Biochemist: The binder covers several strands and adjoining loops of a copper-binding protein from Polynucleobacter. What is that surface like?

The target sequence: MKKIITLMMCLVSFAVGATEWTKGEIRRVDAENKKVTIKHEEIKSLDMAPMSMVFNVETTEVLKGVNPGDQVEFVAEQKGTKLFAKQLRKIP

The starting minibinder, 83 residues long: SPAREAFRVAREAYELLERRGAREVEIEPLVEREPAGTVVYLNVLIIFSPSLIYDVKMRVPYEDLKSDVFMILEGVIEEAENQ

Backbone model:
Amino acid sequence: MKKIITLMMCLVSFAVGATEWTKGEIRRVDAENKKVTIKHEEIKSLDMAPMSMVFNVETTEVLKGVNPGDQVEFVAEQKGTKLFAKQLRKIP
Amino acid sequence: SPAREAFRVAREAYELLERRGAREVEIEPLVEREPAGTVVYLNVLIIFSPSLIYDVKMRVPYEDLKSDVFMILEGVIEEAENQ
């Protein structure tokens, strides 16, 4: 009984709290409208295959220093039918 | 209707791509009704030349259909023109 409970606790601990960072390439930036086009890899948390989508950002600060051709990682969130890049960072 | 609008936007996208130098274009729209609202998937195959081919898959919200489709395609066209 104790061995089973301990194993379950270990599995739960590893599953909790992971932030999904999705890789992609910036295709177009529209800071005025707070939009960015990303050719992204699979977004597992949203069950989305690799594709090109327009992501919204909540503030233009997310897009600071971001240019077409940049390789990035971002955190995707779906709000209704719209997609958001909550966090975005360039990768080398 | 969303289906009629999706085909209209697909035709406009086709015309844009041809004007910008595409030799062959295939566009397959699919309208899906999701719990949060209507979305449109487009699969777009663009042949600018034998060595310059783009396979673009997109999902756009119906309320932003034309603007988002064109924003995505303008990015592809600009990349192709810089080749």

Structural biologist: It combines positive side chains, Arg27, Arg28, Lys35 and Lys82, with hydrophobic ones such as Met53 and Val54. The binder meets it mainly through its third strand and second helix. All structures and binding effects here are computed, and only experiments could confirm them.

Biochemist: What do Glu34→Gln, Val56→His and Glu79→Asp do together in the binder?

Structural biologist: Predicted affinity increases greatly, making this mutant the reference. On the third strand, His56 hydrogen-bonds to target Ser52, which valine only grazes. Helical Asp79 touches target Arg27 without glutamate's salt bridge, while first-strand position 34 stays peripheral. Elsewhere, binder Glu63 and Asp64 gain salt bridges to target Lys82 and Lys35, respectively. No single mutation can take the credit.

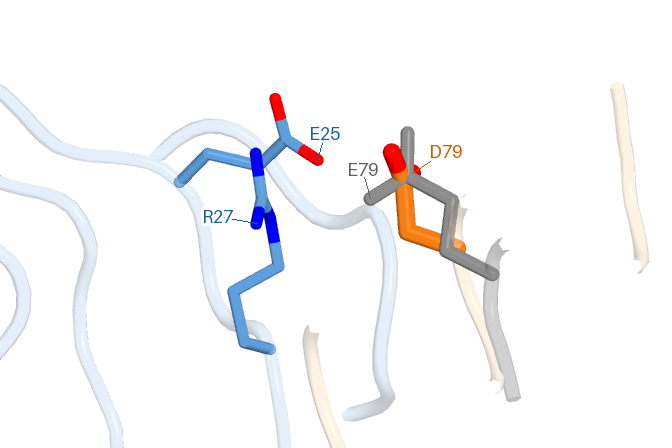
Glu79→Asp beside target Glu25 and Arg27, with the old side chain gray, the new one orange and target residues blue. Only one of the repeated predictions is pictured each time, with dashes for its possible hydrogen bonds; the text counts only contacts that most of the models share.

Biochemist: And adding Tyr14→Ile and Leu42→Phe?

Structural biologist: The pair is predicted to strengthen binding and joins the reference. These positions, on the first helix and second strand, make no lasting target contact before or after, so contacts don't explain the gain.

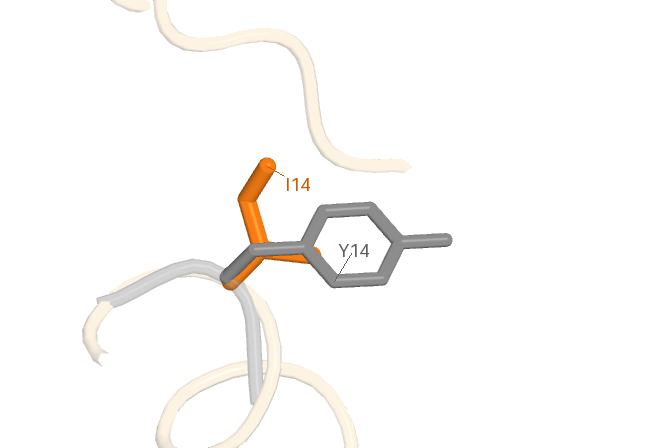
Tyr14→Ile, with no target residue near enough to draw.

Biochemist: What about reversing an earlier mutation with His56→Val?

Structural biologist: Predicted binding is stronger, and valine is carried forward. In the reference it replaces, histidine only brushes target Ser52, as valine does, so the earlier hydrogen bond seems dispensable. Binder Glu63 also regains a hydrogen bond to target Thr81, which may contribute.

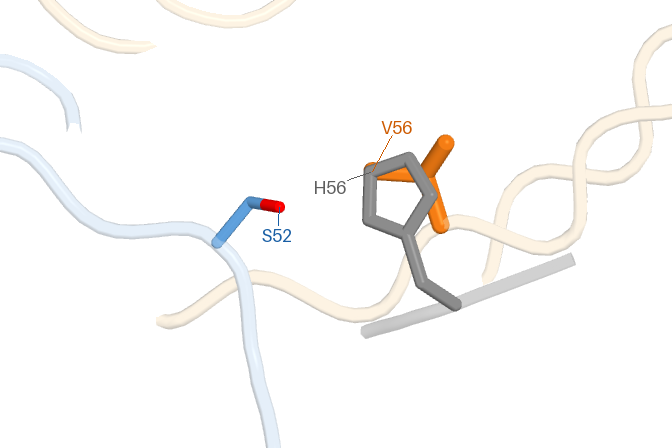
His56→Val beside target Ser52.

Biochemist: How does Lys57→Gly with Asp68→Tyr fare?

Structural biologist: It is expected to hurt badly, and the binder cannot be placed reliably. In the reference, Lys57 makes a backbone hydrogen bond with target Ser52, while helical Asp68 pairs with target Lys35 and rests against Val54. Glycine may loosen the strand, and tyrosine removes a complementary charge; either could be responsible.

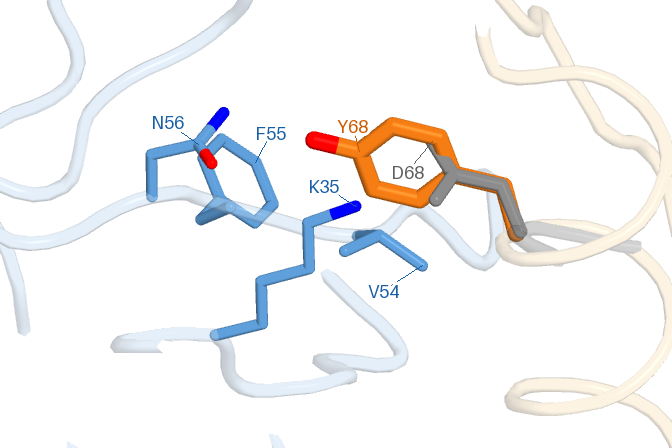
Asp68→Tyr laid onto the reference pose, near target Lys35, Val54, Phe55 and Asn56.

Biochemist: And Lys57→Asn alone?

Structural biologist: Predicted affinity is essentially unchanged, so the reference keeps lysine. The bond to target Ser52 survives, as fits an interaction between backbones.

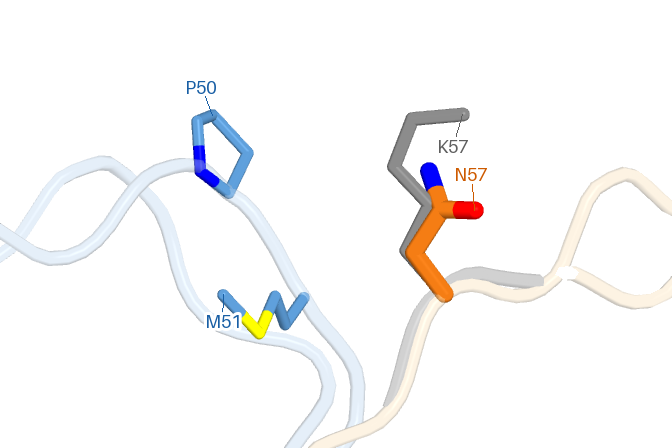
Lys57→Asn near target Pro50 and Met51.

Biochemist: What happens with Gly75→Asp?

Structural biologist: Predicted affinity decreases sharply. This second-helix glycine only skims target Arg27 and Arg28. Aspartate gains a salt bridge with Arg27, but binder Lys57 loses its bond to target Ser52, and binder Ile72 leaves target Thr37. Accommodating a side chain here may shift the binder.

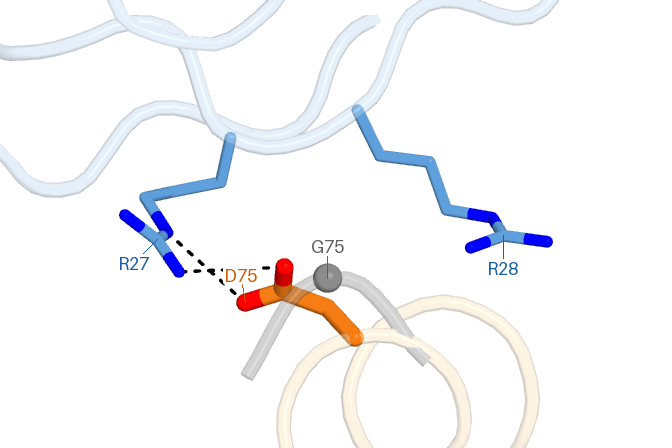
Gly75→Asp beside target Arg27 and Arg28.

Biochemist: How about Glu74→Phe?

Structural biologist: Predicted binding stays about level, and the mutation is not kept. Both side chains reach from the helix to lie against target Arg28, suggesting that this contact needs no negative charge.

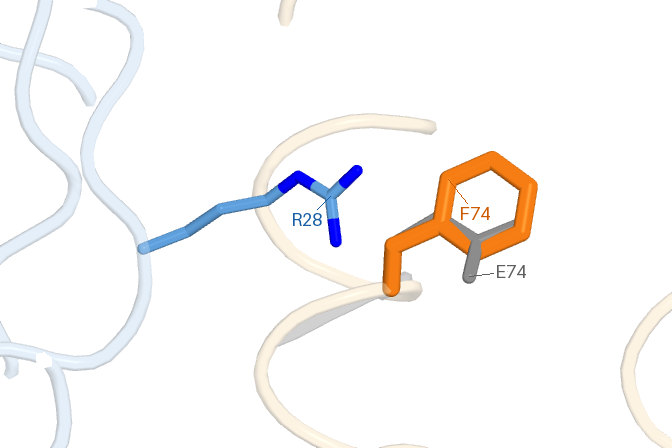
Glu74→Phe beside target Arg28.

Biochemist: And Asp68→Leu with Glu74→Arg?

Structural biologist: Together they are predicted to weaken binding greatly, leaving no trustworthy arrangement of the complex. Leucine cannot replace the salt bridge to target Lys35, and arginine would put a positive charge near target Arg28. Both are plausible costs, but neither is isolated.

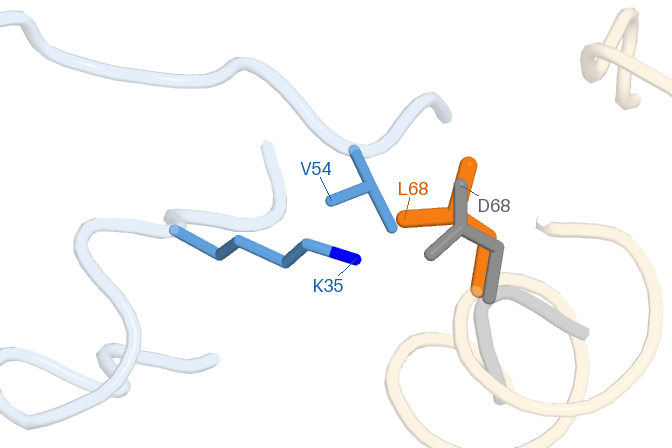
Asp68→Leu laid onto the reference pose, near target Lys35 and Val54.

Biochemist: What comes of Lys57→Met, Asp64→Gln and Met71→Tyr?

Structural biologist: Predicted binding is far weaker, and the binder's placement becomes uncertain. Helical Met71 normally nestles among target Arg28, Lys35, Val36 and Val54, where a rigid ring may fit poorly. Glutamine also removes the charge that loop residue Asp64 offers target Lys82. The individual effects cannot be separated.

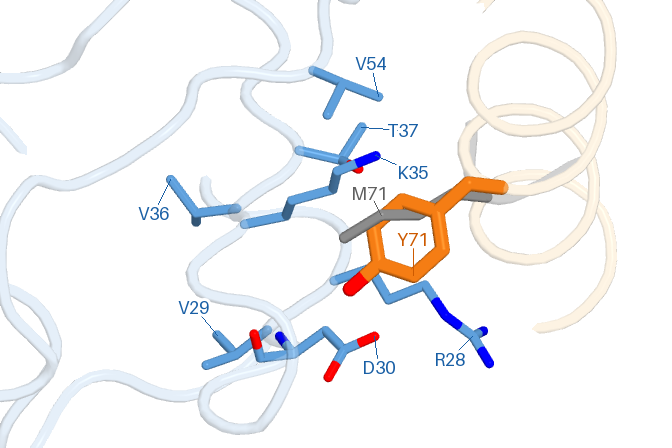
Met71→Tyr among target residues including Arg28, Lys35, Val36 and Val54.

Biochemist: What about Ser67→Tyr, Gly75→Trp and Glu78→Tyr?

Structural biologist: This second-helix trio is expected to hurt. Tyr67 adds hydrogen bonds to target Asp30 and Asn33, and Trp75 leans on target Arg27 and Arg28, where the small originals hardly make contact. However, position 78 loses its salt bridge to Arg28, and binder Ile72 loses target Thr37. Those losses may outweigh the additions.

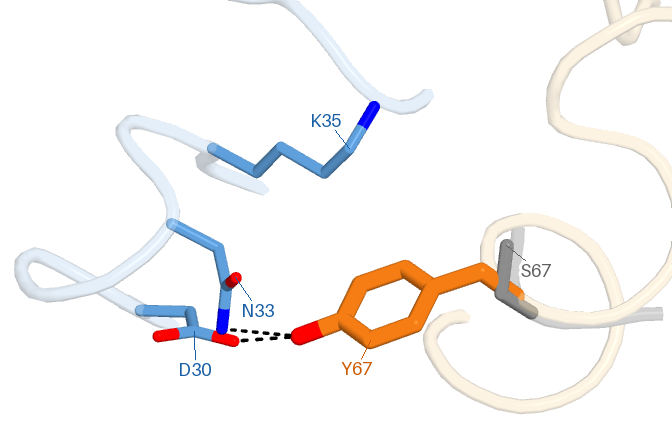
Ser67→Tyr near target Asp30, Asn33 and Lys35.

Biochemist: And Lys57→Trp, Glu63→Ser and Ile72→Tyr?

Structural biologist: Predicted affinity decreases steeply. Helical Ile72 sits against target Thr37, Ser52, Met53 and Val54, whereas tyrosine keeps only Ser52. Trp57 touches target Met51 but lacks the backbone bond, and loop residue Ser63 loses the hydrogen bond to target Thr81. Any of these could contribute.

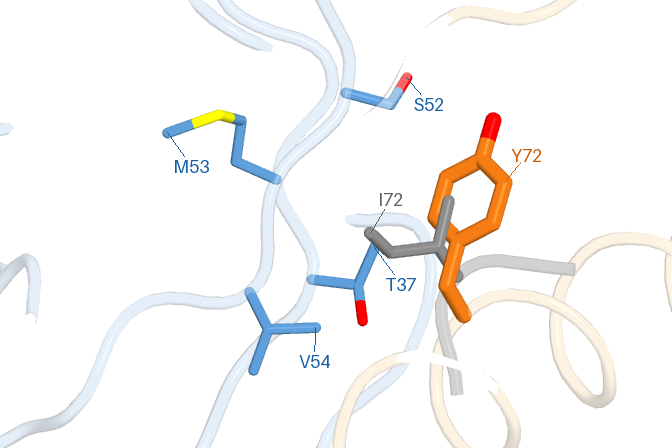
Ile72→Tyr beside target Thr37, Ser52, Met53 and Val54.

Biochemist: What does Glu78→Gln do?

Structural biologist: It is predicted to weaken binding. The salt bridge to target Arg28 dwindles to a glancing contact. Since glutamine is similar in size but neutral, the charge probably matters.

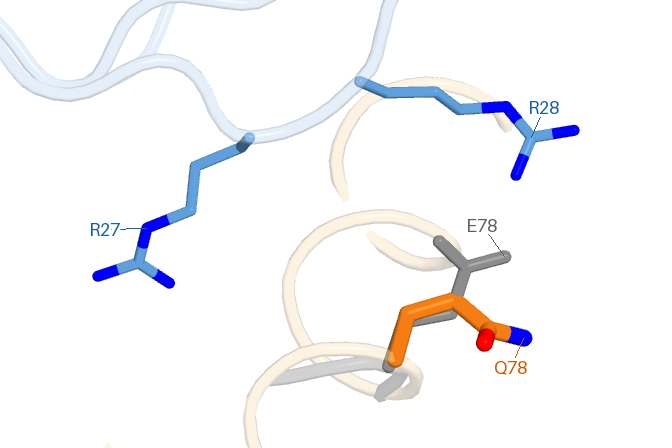
Glu78→Gln near target Arg27 and Arg28.

Biochemist: And Pro61→Leu and Glu63→Tyr together with Glu78→Gln?

Structural biologist: Predicted binding is much weaker, with no dependable model of the complex. In the reference, binder Pro61 and Glu63 both engage target Thr81. The drop exceeds that for Glu78→Gln alone, suggesting an added cost from disturbing the third strand or the loop after it.

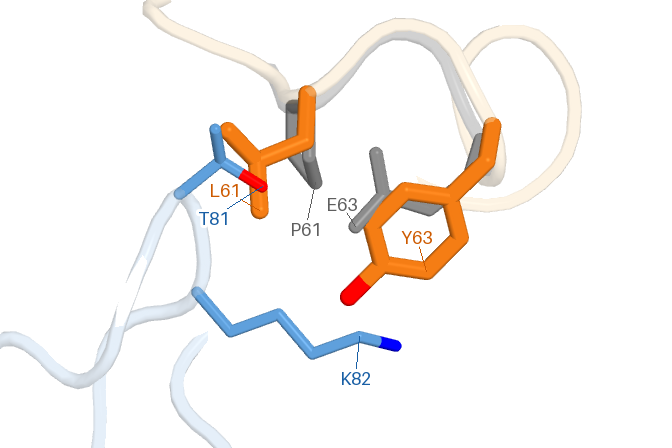
Pro61→Leu and Glu63→Tyr laid onto the reference pose, near target Thr81 and Lys82.

Biochemist: How does Ile72→Phe fare?

Structural biologist: It is expected to hurt severely. Like tyrosine, phenylalanine keeps only target Ser52 among isoleucine's partners. Binder Lys57 also loses its backbone bond, and binder Arg59 leaves target Met48. Hydrophobicity seems insufficient here, as the ring is probably too bulky.

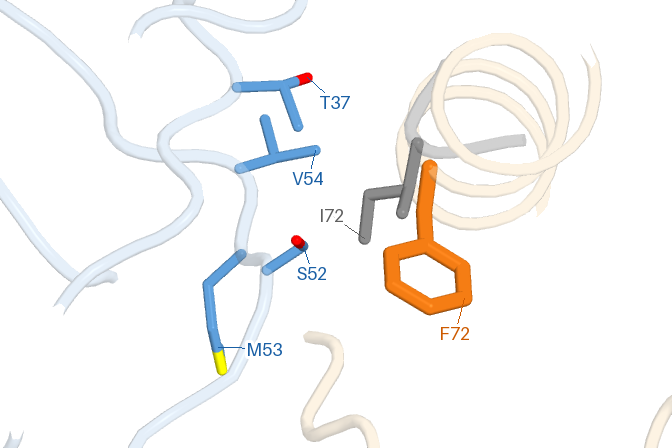
Ile72→Phe beside target Thr37, Ser52, Met53 and Val54.

Biochemist: What about Ala36→Glu with Asp64→Pro?

Structural biologist: These loop mutations are predicted to weaken binding greatly, and no clear binding geometry emerges. Glutamate may crowd target Gly80, where alanine rests, while proline removes the salt bridge to target Lys82 and may distort its loop.

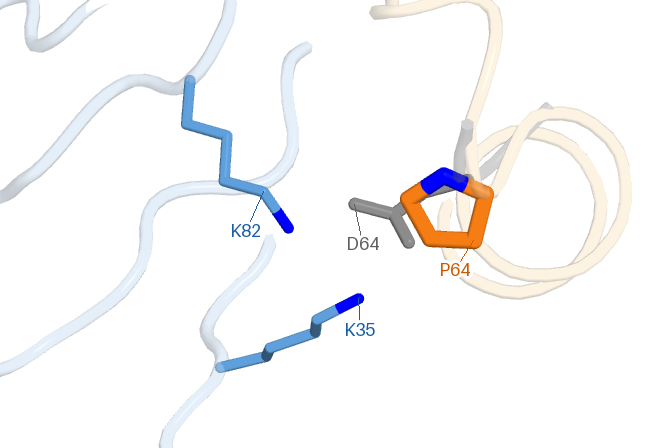
Asp64→Pro laid onto the reference pose, near target Lys35 and Lys82.

Biochemist: And Asp64→Lys?

Structural biologist: Predicted affinity decreases drastically, again without a reliable placement. The salt-bridge partner of target Lys82 becomes positive, so repulsion is a likely cause.

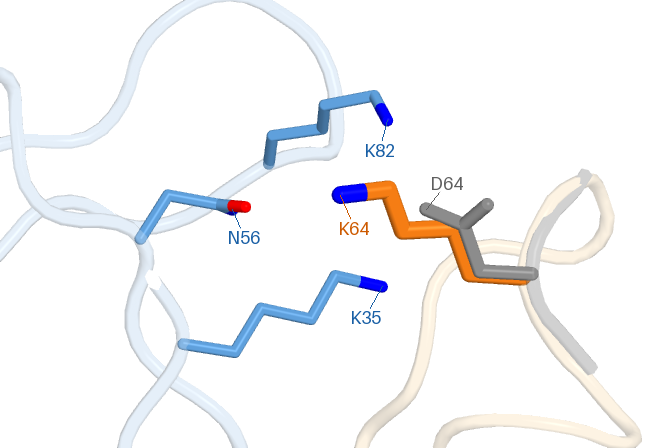
Asp64→Lys laid onto the reference pose, near target Lys35, Asn56 and Lys82.

Biochemist: Which design is best overall?

Structural biologist: The reference carrying Tyr14→Ile, Glu34→Gln, Leu42→Phe and Glu79→Asp, with Val56 restored. Its predicted binding is far stronger than the starting design's, and its confidently modelled interface now shows Asp79 forming a salt bridge with target Arg27.

Its sequence: SPAREAFRVAREAIELLERRGAREVEIEPLVERQPAGTVVYFNVLIIFSPSLIYDVKMRVPYEDLKSDVFMILEGVIEDAENQ

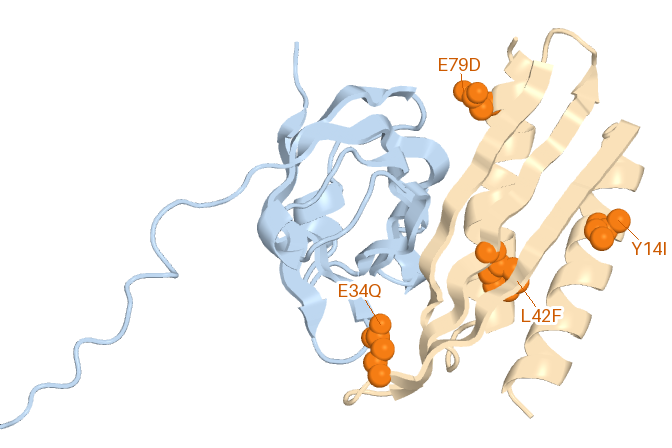
The final complex, with the target pale blue, the binder pale orange and side chains that differ from the start as orange spheres.

Biochemist: So what does this target want from a binder?

Structural biologist: The predictions favor nonaromatic hydrophobic side chains against the target's strands, clearly for binder Ile72 and more tentatively for Met71. Around them, they favor acids facing the target's positive charges: Asp64 at Lys82, Glu78 at Arg28 and probably Asp68 at Lys35. They also favor preserving the backbone bond at binder position 57, where lysine or asparagine serves, and the contacts of Pro61 and Glu63 with target Thr81. Binder position 75 appears best left as glycine. They argue against aromatic rings at 72, a positive charge at 64, a neutral residue at 78, and new contacts gained at the expense of the central packing.